The target was an XRE family transcriptional regulator from Comamonadaceae. Its site, formed by helices and adjoining loops, was engaged by a nanobody. No binding experiments were performed, and all structures and outcomes described here were computed predictions.

Target sequence: MTPPPTTVTRRTNVLALHRLFLEQQIAAGKPAKGLDQAFAASLEISPSMWSQIKSARPIGDTLARQIERHARVDIGWLDAQHATEHPDPAEERFVALARDAWRSANAKGKRELRLWLTARASAGEPQSSSSPCDDKLPKARK

Starting nanobody: QVQLVESGGGLVQPGRSLRLSCAASGYTFSFLNMAWYRQAPGKQRELVASILSDGSTRYADSVKGRFTISRDNGKNTVYLQMNSLKPEDTAVYYCNVIFGDYWGQGTQVTVSS

Predicted starting complex, target first:
């Protein structure tokens, strides 16, 4: 599996930062007008540069480090994939609840939890899954 | 308008722990991107830790492994758990909204024998 190009990853991530900025400003009662300009200013880039980045302009190394500094994320954050590996707070709360349910369940309950979650994860997942006959699920004894 | 109130500071011996809290009001907290800064006397204010509304975190190198930032959106609060405190951690700690100019008044942390 080949990771996406750095330019694609950087664009995905800066758009994510833009979304977080917009959600914050709108929730703070800021008018929607001028928020793109305000976002650009917060990163010390021109509104024209921000518009070009939104369209498809690649983000070079120097600008990537600048964006990270202003957004208070780690150096290299713009270059890393976050969609599947970085926790969403709502997702983390769900995982904590699921962990607690698992730890308190007996063998039958654990099996039911696993089957339910597997079914739901498979329903929306574009996966070239391997044959089920390779790794059969052990039968619950309880 | 966002109001931020820090608490939990104090005087502690080296090696001990403190937990700072920053309560936010006047805003939908789940959308805030939050940071802790600190400023020691005669020094510039420095980023200690940040937590974005999507849960992404960052730590200063000097506090990695010792400090943990977290948030509880149900209580409109961001926390800074500070373990293994050192005299170098002595500072006023400030809560901040990233991408904004909202700062708390600060809470003093002093680590001394």
């Amino acid at each position: 599996m080949t990771p996406p190009p750095t330019t694609v990853t950087r664009r995905t991530n800066v758009l994510a930062l833009h979304r977080l900025f917009l959600e914050q400003q709108i929730a703070a009662g800021k008018p929607a007008k001028g928020l793109d300009q305000a976002f650009a200013a917060s990163l010390e880039i021109s509104p024209s540069m921000w518009s070009q980045i939104k369209s498809a302009r690649p983000i070079g190394d120097t600008l990537a480090r600048q964006i990270e500094r202003h957004a208070r994320v780690d150096i290299g954050w713009l270059d890393a994939q976050h969609a599947t590996e970085h926790p969403d707070p709502a997702e983390e709360r769900f995982v904590a609840l699921a962990r607690d349910a698992w730890r308190s369940a007996n063998a039958k309950g654990k099996r039911e939890l696993r089957l339910w979650l597997t079914a739901r994860a498979s329903a929306g997942e574009p996966q070239s899954s391997s044959s089920p006959c390779d790794d059969k699920l052990p039968k619950a004894r309880k | 308008q966002v109001q931020l109130v820090e608490s939990g500071g104090g005087l502690v011996q080296p090696g001990r722990s403190l937990r700072l809290s920053c309560a936010a009001s006047g805003y939908t907290f789940s959308f805030l991107n939050m940071a802790w800064y600190r400023q020691a006397p005669g020094k510039q204010r420095e980023l200690v830790a940040s937590i974005l509304s999507d849960g992404s975190t960052r730590y200063a190198d000097s506090v990695k492994g010792r400090f943990t930032i977290s948030r509880d959106n149900g209580k409109n609060t961001v926390y800074l758990q500070m373990n293994s405190l050192k005299p170098e951690d002595t500072a006023v700690y400030y809560c901040n909204v990233i991408f904004g100019d909202y700062w708390g008044q600060g809470t003093q942390v002093t680590v001394s024998s």

Initially, the nanobody's CDR1 and CDR3 loops met the target helix around Gln24, while CDR2 and the framework met the target loop from Arg72 to Asp74. All substitutions were in the nanobody. Each mutant was made from and compared with the running best, at first the starting design, and was carried forward only where stated.

## Mutant 1

Phenylalanine in place of Tyr27, with arginine in place of Ser56, ranked far worse. Tyr27 had rested against target Ala28, and Ser56 had grazed target Trp77. The mutant could not be placed reliably, leaving the cause unresolved.

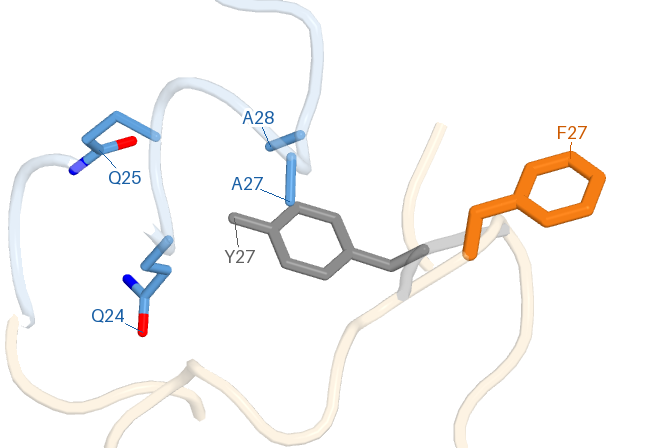
Phenylalanine (orange) in place of Tyr27 (gray), overlaid on the earlier pose, with target Gln24, Ala27 and Ala28 (blue). Throughout, dashed lines are the polar contacts of just the one model drawn; the text goes by what most predictions agree on, which may be fewer bonds.

## Mutant 2

Glutamine in place of Asn33 was predicted to diminish binding greatly. Asn33 had hydrogen-bonded to target Gln24 through both backbone and side chain, and no dependable pose remained. Glutamine keeps the amide but adds a methylene, suggesting that reach mattered.

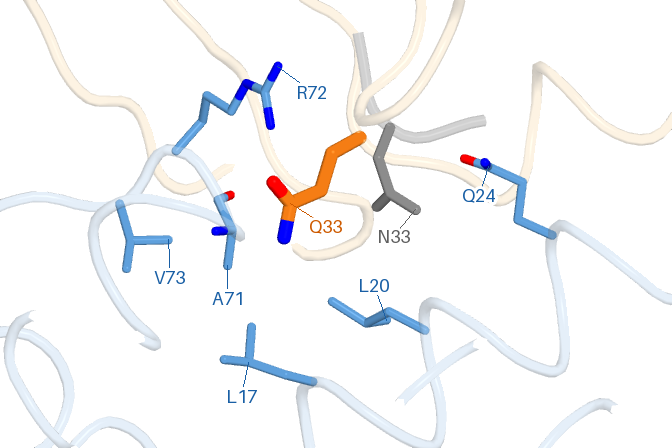
Glutamine in place of Asn33, overlaid on the earlier pose, with target Gln24 and Arg72.

## Mutant 3

With serine in place of Arg58, predicted affinity was higher, and this became the running best. Arginine had formed a salt bridge with target Asp74 and a hydrogen bond to the target Val73 backbone. Serine still touched both residues but bonded to the Asp74 backbone.

The pose shifted, adding packing of binder Tyr37 against target Arg72 and binder Asp54 against target Thr84, plus a backbone hydrogen bond from binder Tyr59 to target Asp74. The shorter side chain may have let the nanobody settle against this loop, outweighing the lost salt bridge.

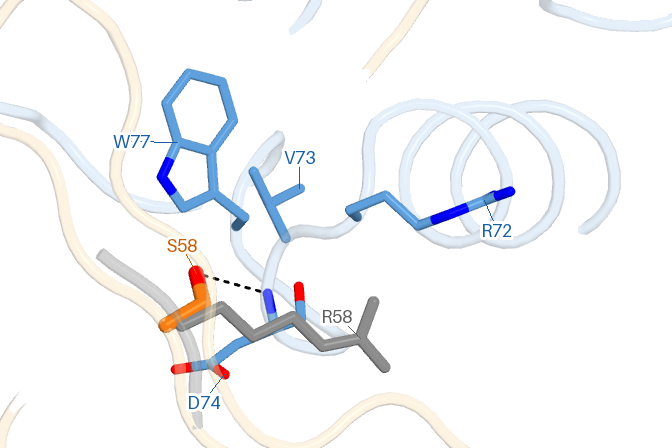
Serine in place of Arg58, with the old binder overlaid on the new pose, beside target Val73 and Asp74.

## Mutant 4

Tyrosine in place of Ser50, with isoleucine in place of Ser53, was far inferior by the score. Ser50 had hydrogen-bonded to the target Arg72 backbone, whereas Ser53 had only brushed target Leu20. No convincing complex emerged, possibly because the larger side chains crowded the interface.

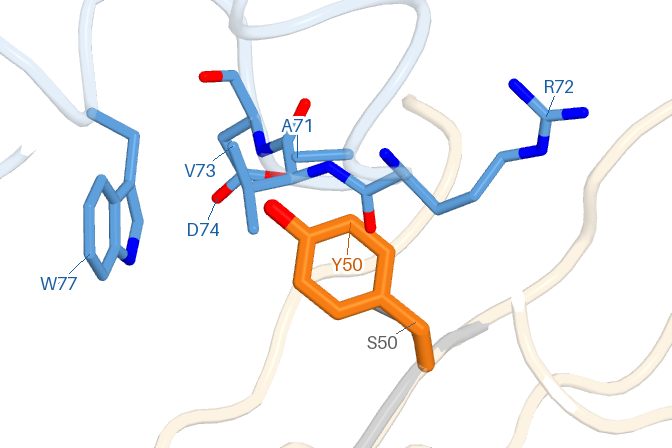
Tyrosine in place of Ser50, overlaid on the earlier pose, with target Arg72 and Val73.

## Mutant 5

Methionine in place of Tyr27 and asparagine in place of Ser56 were together predicted to boost binding, and both were kept. Where tyrosine had contacted target Ala28, the flexible methionine also reached Gln24 and Ala27. Asn56 packed against target Trp77, which serine had scarcely reached. Binder Phe31 gained contact with target Glu92, while binder Asp54 left target Thr84. Fuller packing at either substituted position could explain the gain.

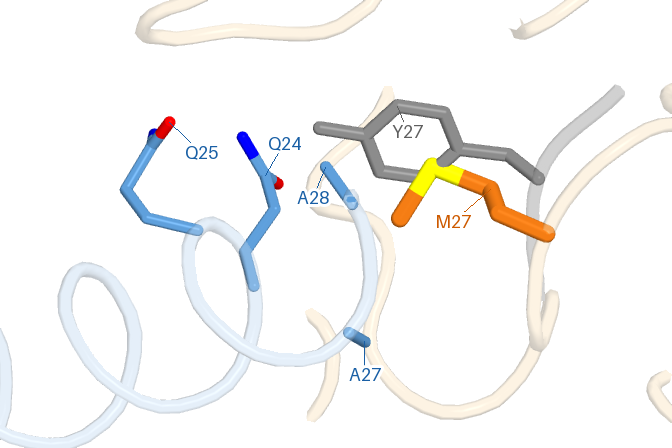
Methionine in place of Tyr27, with target Gln24, Ala27 and Ala28.

## Mutant 6

With glutamate in place of Asp54 and leucine in place of Asn56, predicted affinity was much lower. Position 54 stayed against target Leu20, but position 56 exchanged target Trp77 for His82. Losing the tryptophan contact may have contributed, although the longer acid could also have been responsible.

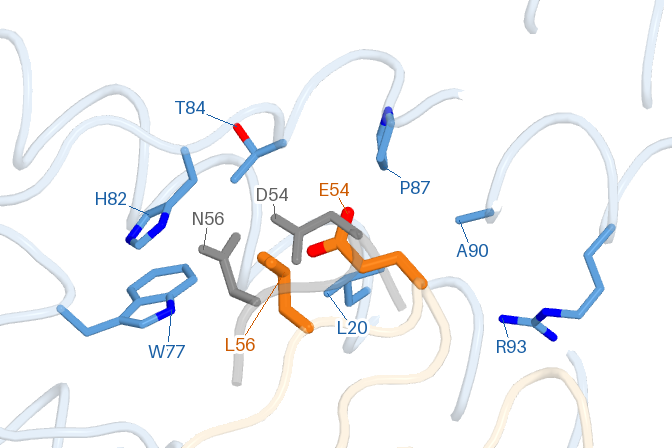
Glutamate in place of Asp54 and leucine in place of Asn56, with target Leu20, Trp77 and His82.

## Mutant 7

Alanine in place of Ser50 ranked far worse. Serine had packed against target Arg72 and bonded to its backbone, and without it the pose was uncertain. Because alanine lacks only the hydroxyl, that hydrogen bond was probably an anchor.

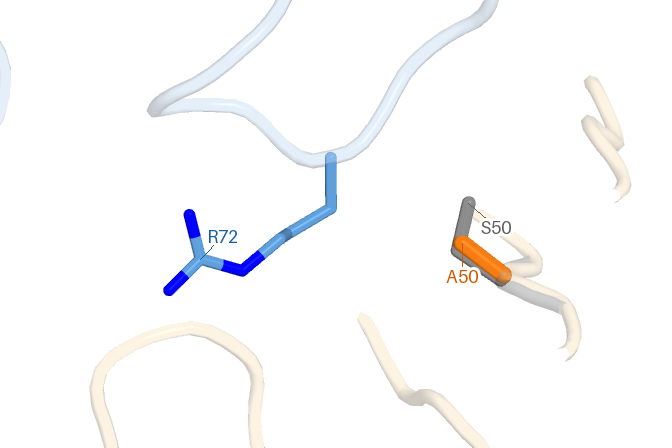
Alanine in place of Ser50, overlaid on the earlier pose, with target Arg72.

## Mutant 8

The mutant with threonine in place of Ser53 and tyrosine in place of Asn56 was inferior by the score. Position 53 still only skimmed target Leu20. Tyr56 retained target Trp77, reached Val73 and hydrogen-bonded to Asp74. However, binder Thr28, Phe31 and Ser58 lost packing against target Ala96, Glu23 and Asp74, respectively, so local gains apparently came at a cost elsewhere.

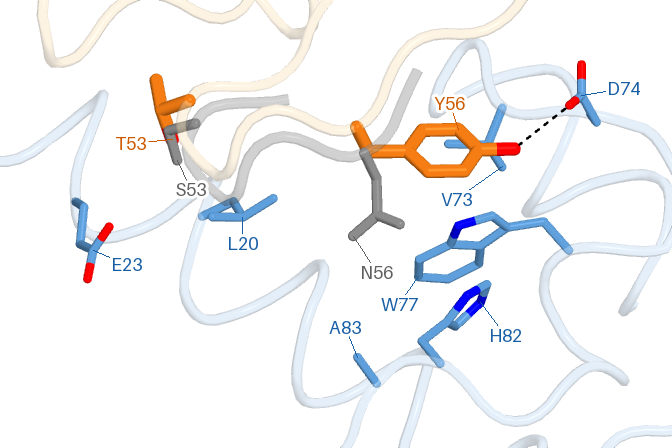
Tyrosine in place of Asn56 and threonine in place of Ser53, with target Leu20, Asp74 and Trp77.

## Mutant 9

Asparagine in place of Asp54 and threonine in place of Val97 left predicted affinity about the same, and neither was kept. Position 54 still rested on target Leu20, position 97 remained marginal to target Gln24, and binder Asn56 gained a hydrogen bond to target Trp77. The charge at 54 therefore seemed dispensable.

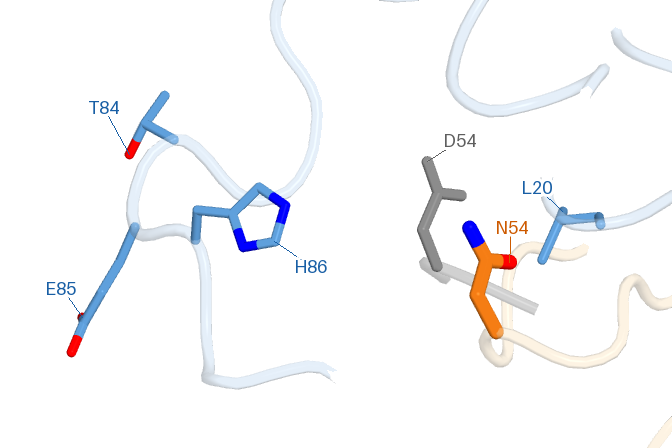
Asparagine in place of Asp54, with target Leu20, Thr84 and His86.

## Mutant 10

Tyrosine in place of Asp54, with methionine in place of Phe99, was predicted to diminish binding sharply. Asp54 had touched target Leu20, while Phe99 had packed against target Phe21 and Ala71 and made a backbone hydrogen bond to Gln25. No reliable pose was found, which could reflect the missing ring at 99, added bulk at 54, or both.

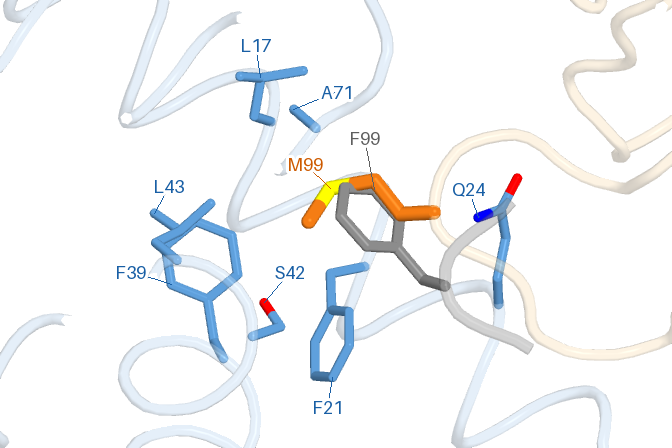
Methionine in place of Phe99, with target Phe21, Phe39 and Ala71.

## Mutant 11

Isoleucine in place of Leu32, with asparagine in place of Ser53, ranked much worse. Leu32 had lain against target Gln24, and Ser53 had hardly touched target Leu20. The mutant had no trustworthy placement. Branching nearer the backbone may have disturbed CDR1, but neither substitution was tested alone.

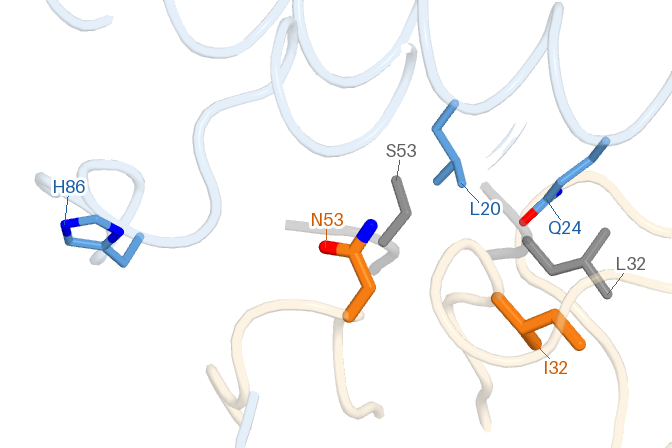
Asparagine in place of Ser53 and isoleucine in place of Leu32, with target Leu20 and Gln24.

## Mutant 12

With glycine in place of Asp54 and lysine in place of Ser58, predicted affinity was far lower. The pair removed side chains that had contacted target Leu20 and the Val73–Asp74 stretch, respectively. The resulting complex was too uncertain to show which loss mattered.

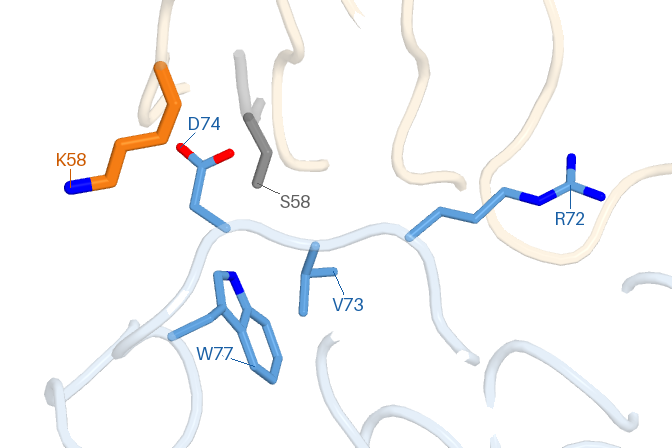
Lysine in place of Ser58, with target Val73, Asp74 and Trp77.

## Mutant 13

Alanine in place of Tyr59, with leucine in place of Asn96, was superior by the score and became the running best. Position 59 lost its backbone hydrogen bond to target Asp74, retaining a faint contact. Leu96 grazed target Arg72, whereas asparagine had lacked a steady partner.

Elsewhere, binder Asn56 gained hydrogen bonds to target Trp77 and His82, and binder Leu47 reached target Val73. Binder Thr28, Phe31 and Ser58 lost packing against target Ala96, Glu92 and Val73, respectively. The benefit was probably indirect, since the new residues' own contacts did not explain it.

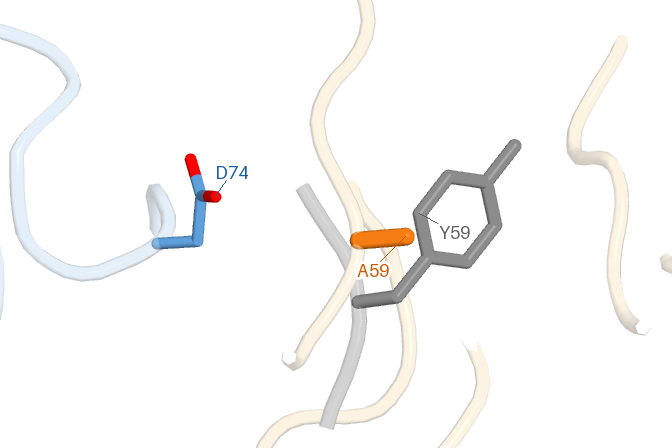
Alanine in place of Tyr59, with target Asp74.

## Mutant 14

Tyrosine in place of both Phe31 and Ser53 was predicted to diminish binding greatly. Phe31 had packed against target Ala27 and Arg93, with Ser53 at the edge of target Leu20. No credible pose remained, perhaps because the added hydroxyl at 31 or ring at 53 was poorly accommodated.

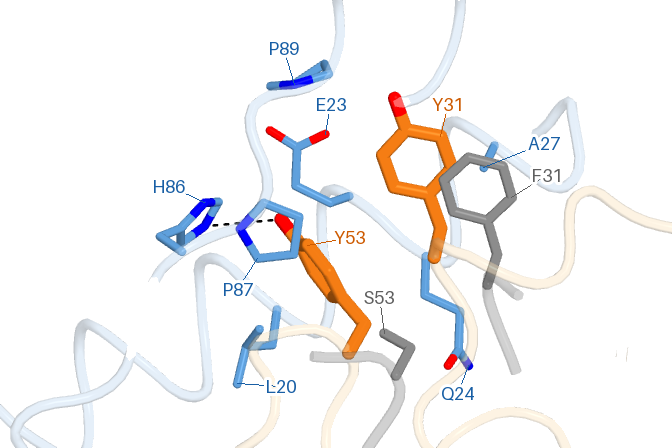
Tyrosine in place of Phe31 and Ser53, with target Leu20, Glu23 and Ala27.

## Mutant 15

Tyrosine in place of Thr28, with isoleucine in place of Asn33, ranked far worse. Thr28 had no stable contact in the running best, whereas Asn33 had bonded to target Gln24. The mutant could not be confidently positioned. Isoleucine's side chain cannot hydrogen-bond, making position 33 a plausible but unisolated cause.

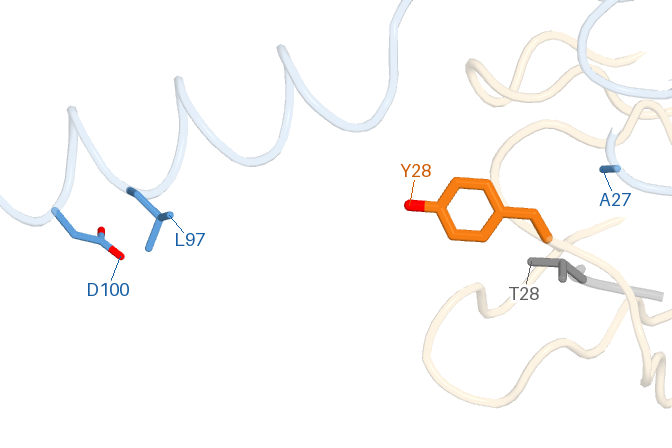
Tyrosine in place of Thr28, with target Ala27, Leu97 and Asp100.

## Mutant 16

Lysine in place of Ser58, this time alone, was far inferior by the score. Lysine lay against target Trp77 instead of bonding to the Asp74 backbone, and binder Asn56 lost its Trp77 contacts and its hydrogen bond to target His82. Target Arg72 gained packing with binder Leu96 and a salt bridge with binder Asp101, but these apparently did not offset the long side chain's disruption of CDR2 contacts.

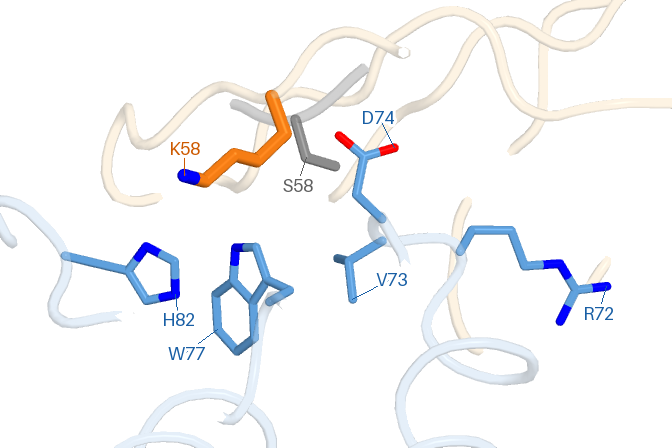
Lysine in place of Ser58, with target Asp74, Trp77 and His82.

## Mutant 17

With glycine in place of Ser58, predicted affinity was lower. The hydrogen bond to target Asp74 gave way to a glancing contact, and binder Asn56 lost its hold on target Trp77. Binder Leu47 gained packing against Asp74, and binder Asp61 no longer sat near that like charge, but the lost bonds seemed to matter more.

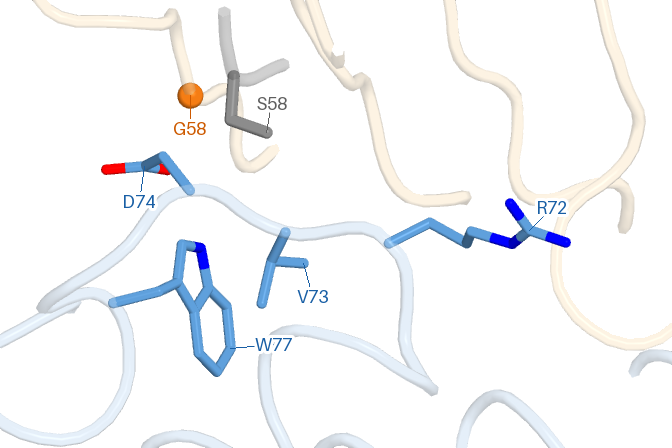
Glycine in place of Ser58, with target Val73, Asp74 and Trp77.

## Mutant 18

Glutamine in place of Leu32 was predicted to diminish binding severely. Leucine had packed against target Gln24, and its replacement gave no dependable pose. This position probably needed leucine's shape and nonpolar surface, despite its polar partner.

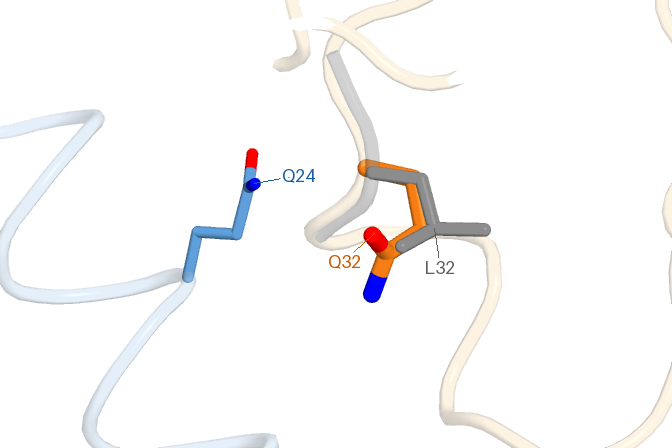
Glutamine in place of Leu32, with target Gln24.

## Final design and target preferences

Mutant 13 was the overall best, ranking far better than the start, with a confidently predicted interface. It carried Met27, Asn56, Ser58, Ala59 and Leu96.

Final sequence: QVQLVESGGGLVQPGRSLRLSCAASGMTFSFLNMAWYRQAPGKQRELVASILSDGNTSAADSVKGRFTISRDNGKNTVYLQMNSLKPEDTAVYYCLVIFGDYWGQGTQVTVSS

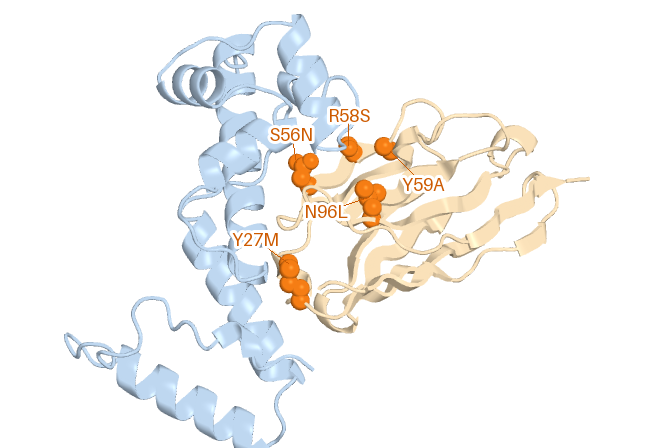
The final complex, with the target pale blue, the binder pale orange and side chains differing from the start as orange spheres.

Along the target's Gln24 helix, the predictions favored a binder with a short amide at 33, leucine at 32, and hydrophobic packing from Met27 and Phe31. Binder Ile98 and Phe99 supplied backbone hydrogen bonds, with the Phe99 ring against target Phe21, Phe39 and Ala71.

At the target's Arg72–Asp74 loop, they favored small hydroxyl side chains at binder positions 50 and 58 that bonded to the target backbone, supported by framework Tyr37, Leu47 and a Lys64 salt bridge to target Asp74. A compact amide at binder position 56 suited target Trp77 and His82.

The predictions disfavored lengthening Asn33, making Leu32 polar, removing either serine hydroxyl, or placing a long basic residue at 58. Larger residues at binder positions 53 and 56, beyond serine and asparagine respectively, also fared poorly, although they were tested only in paired substitutions.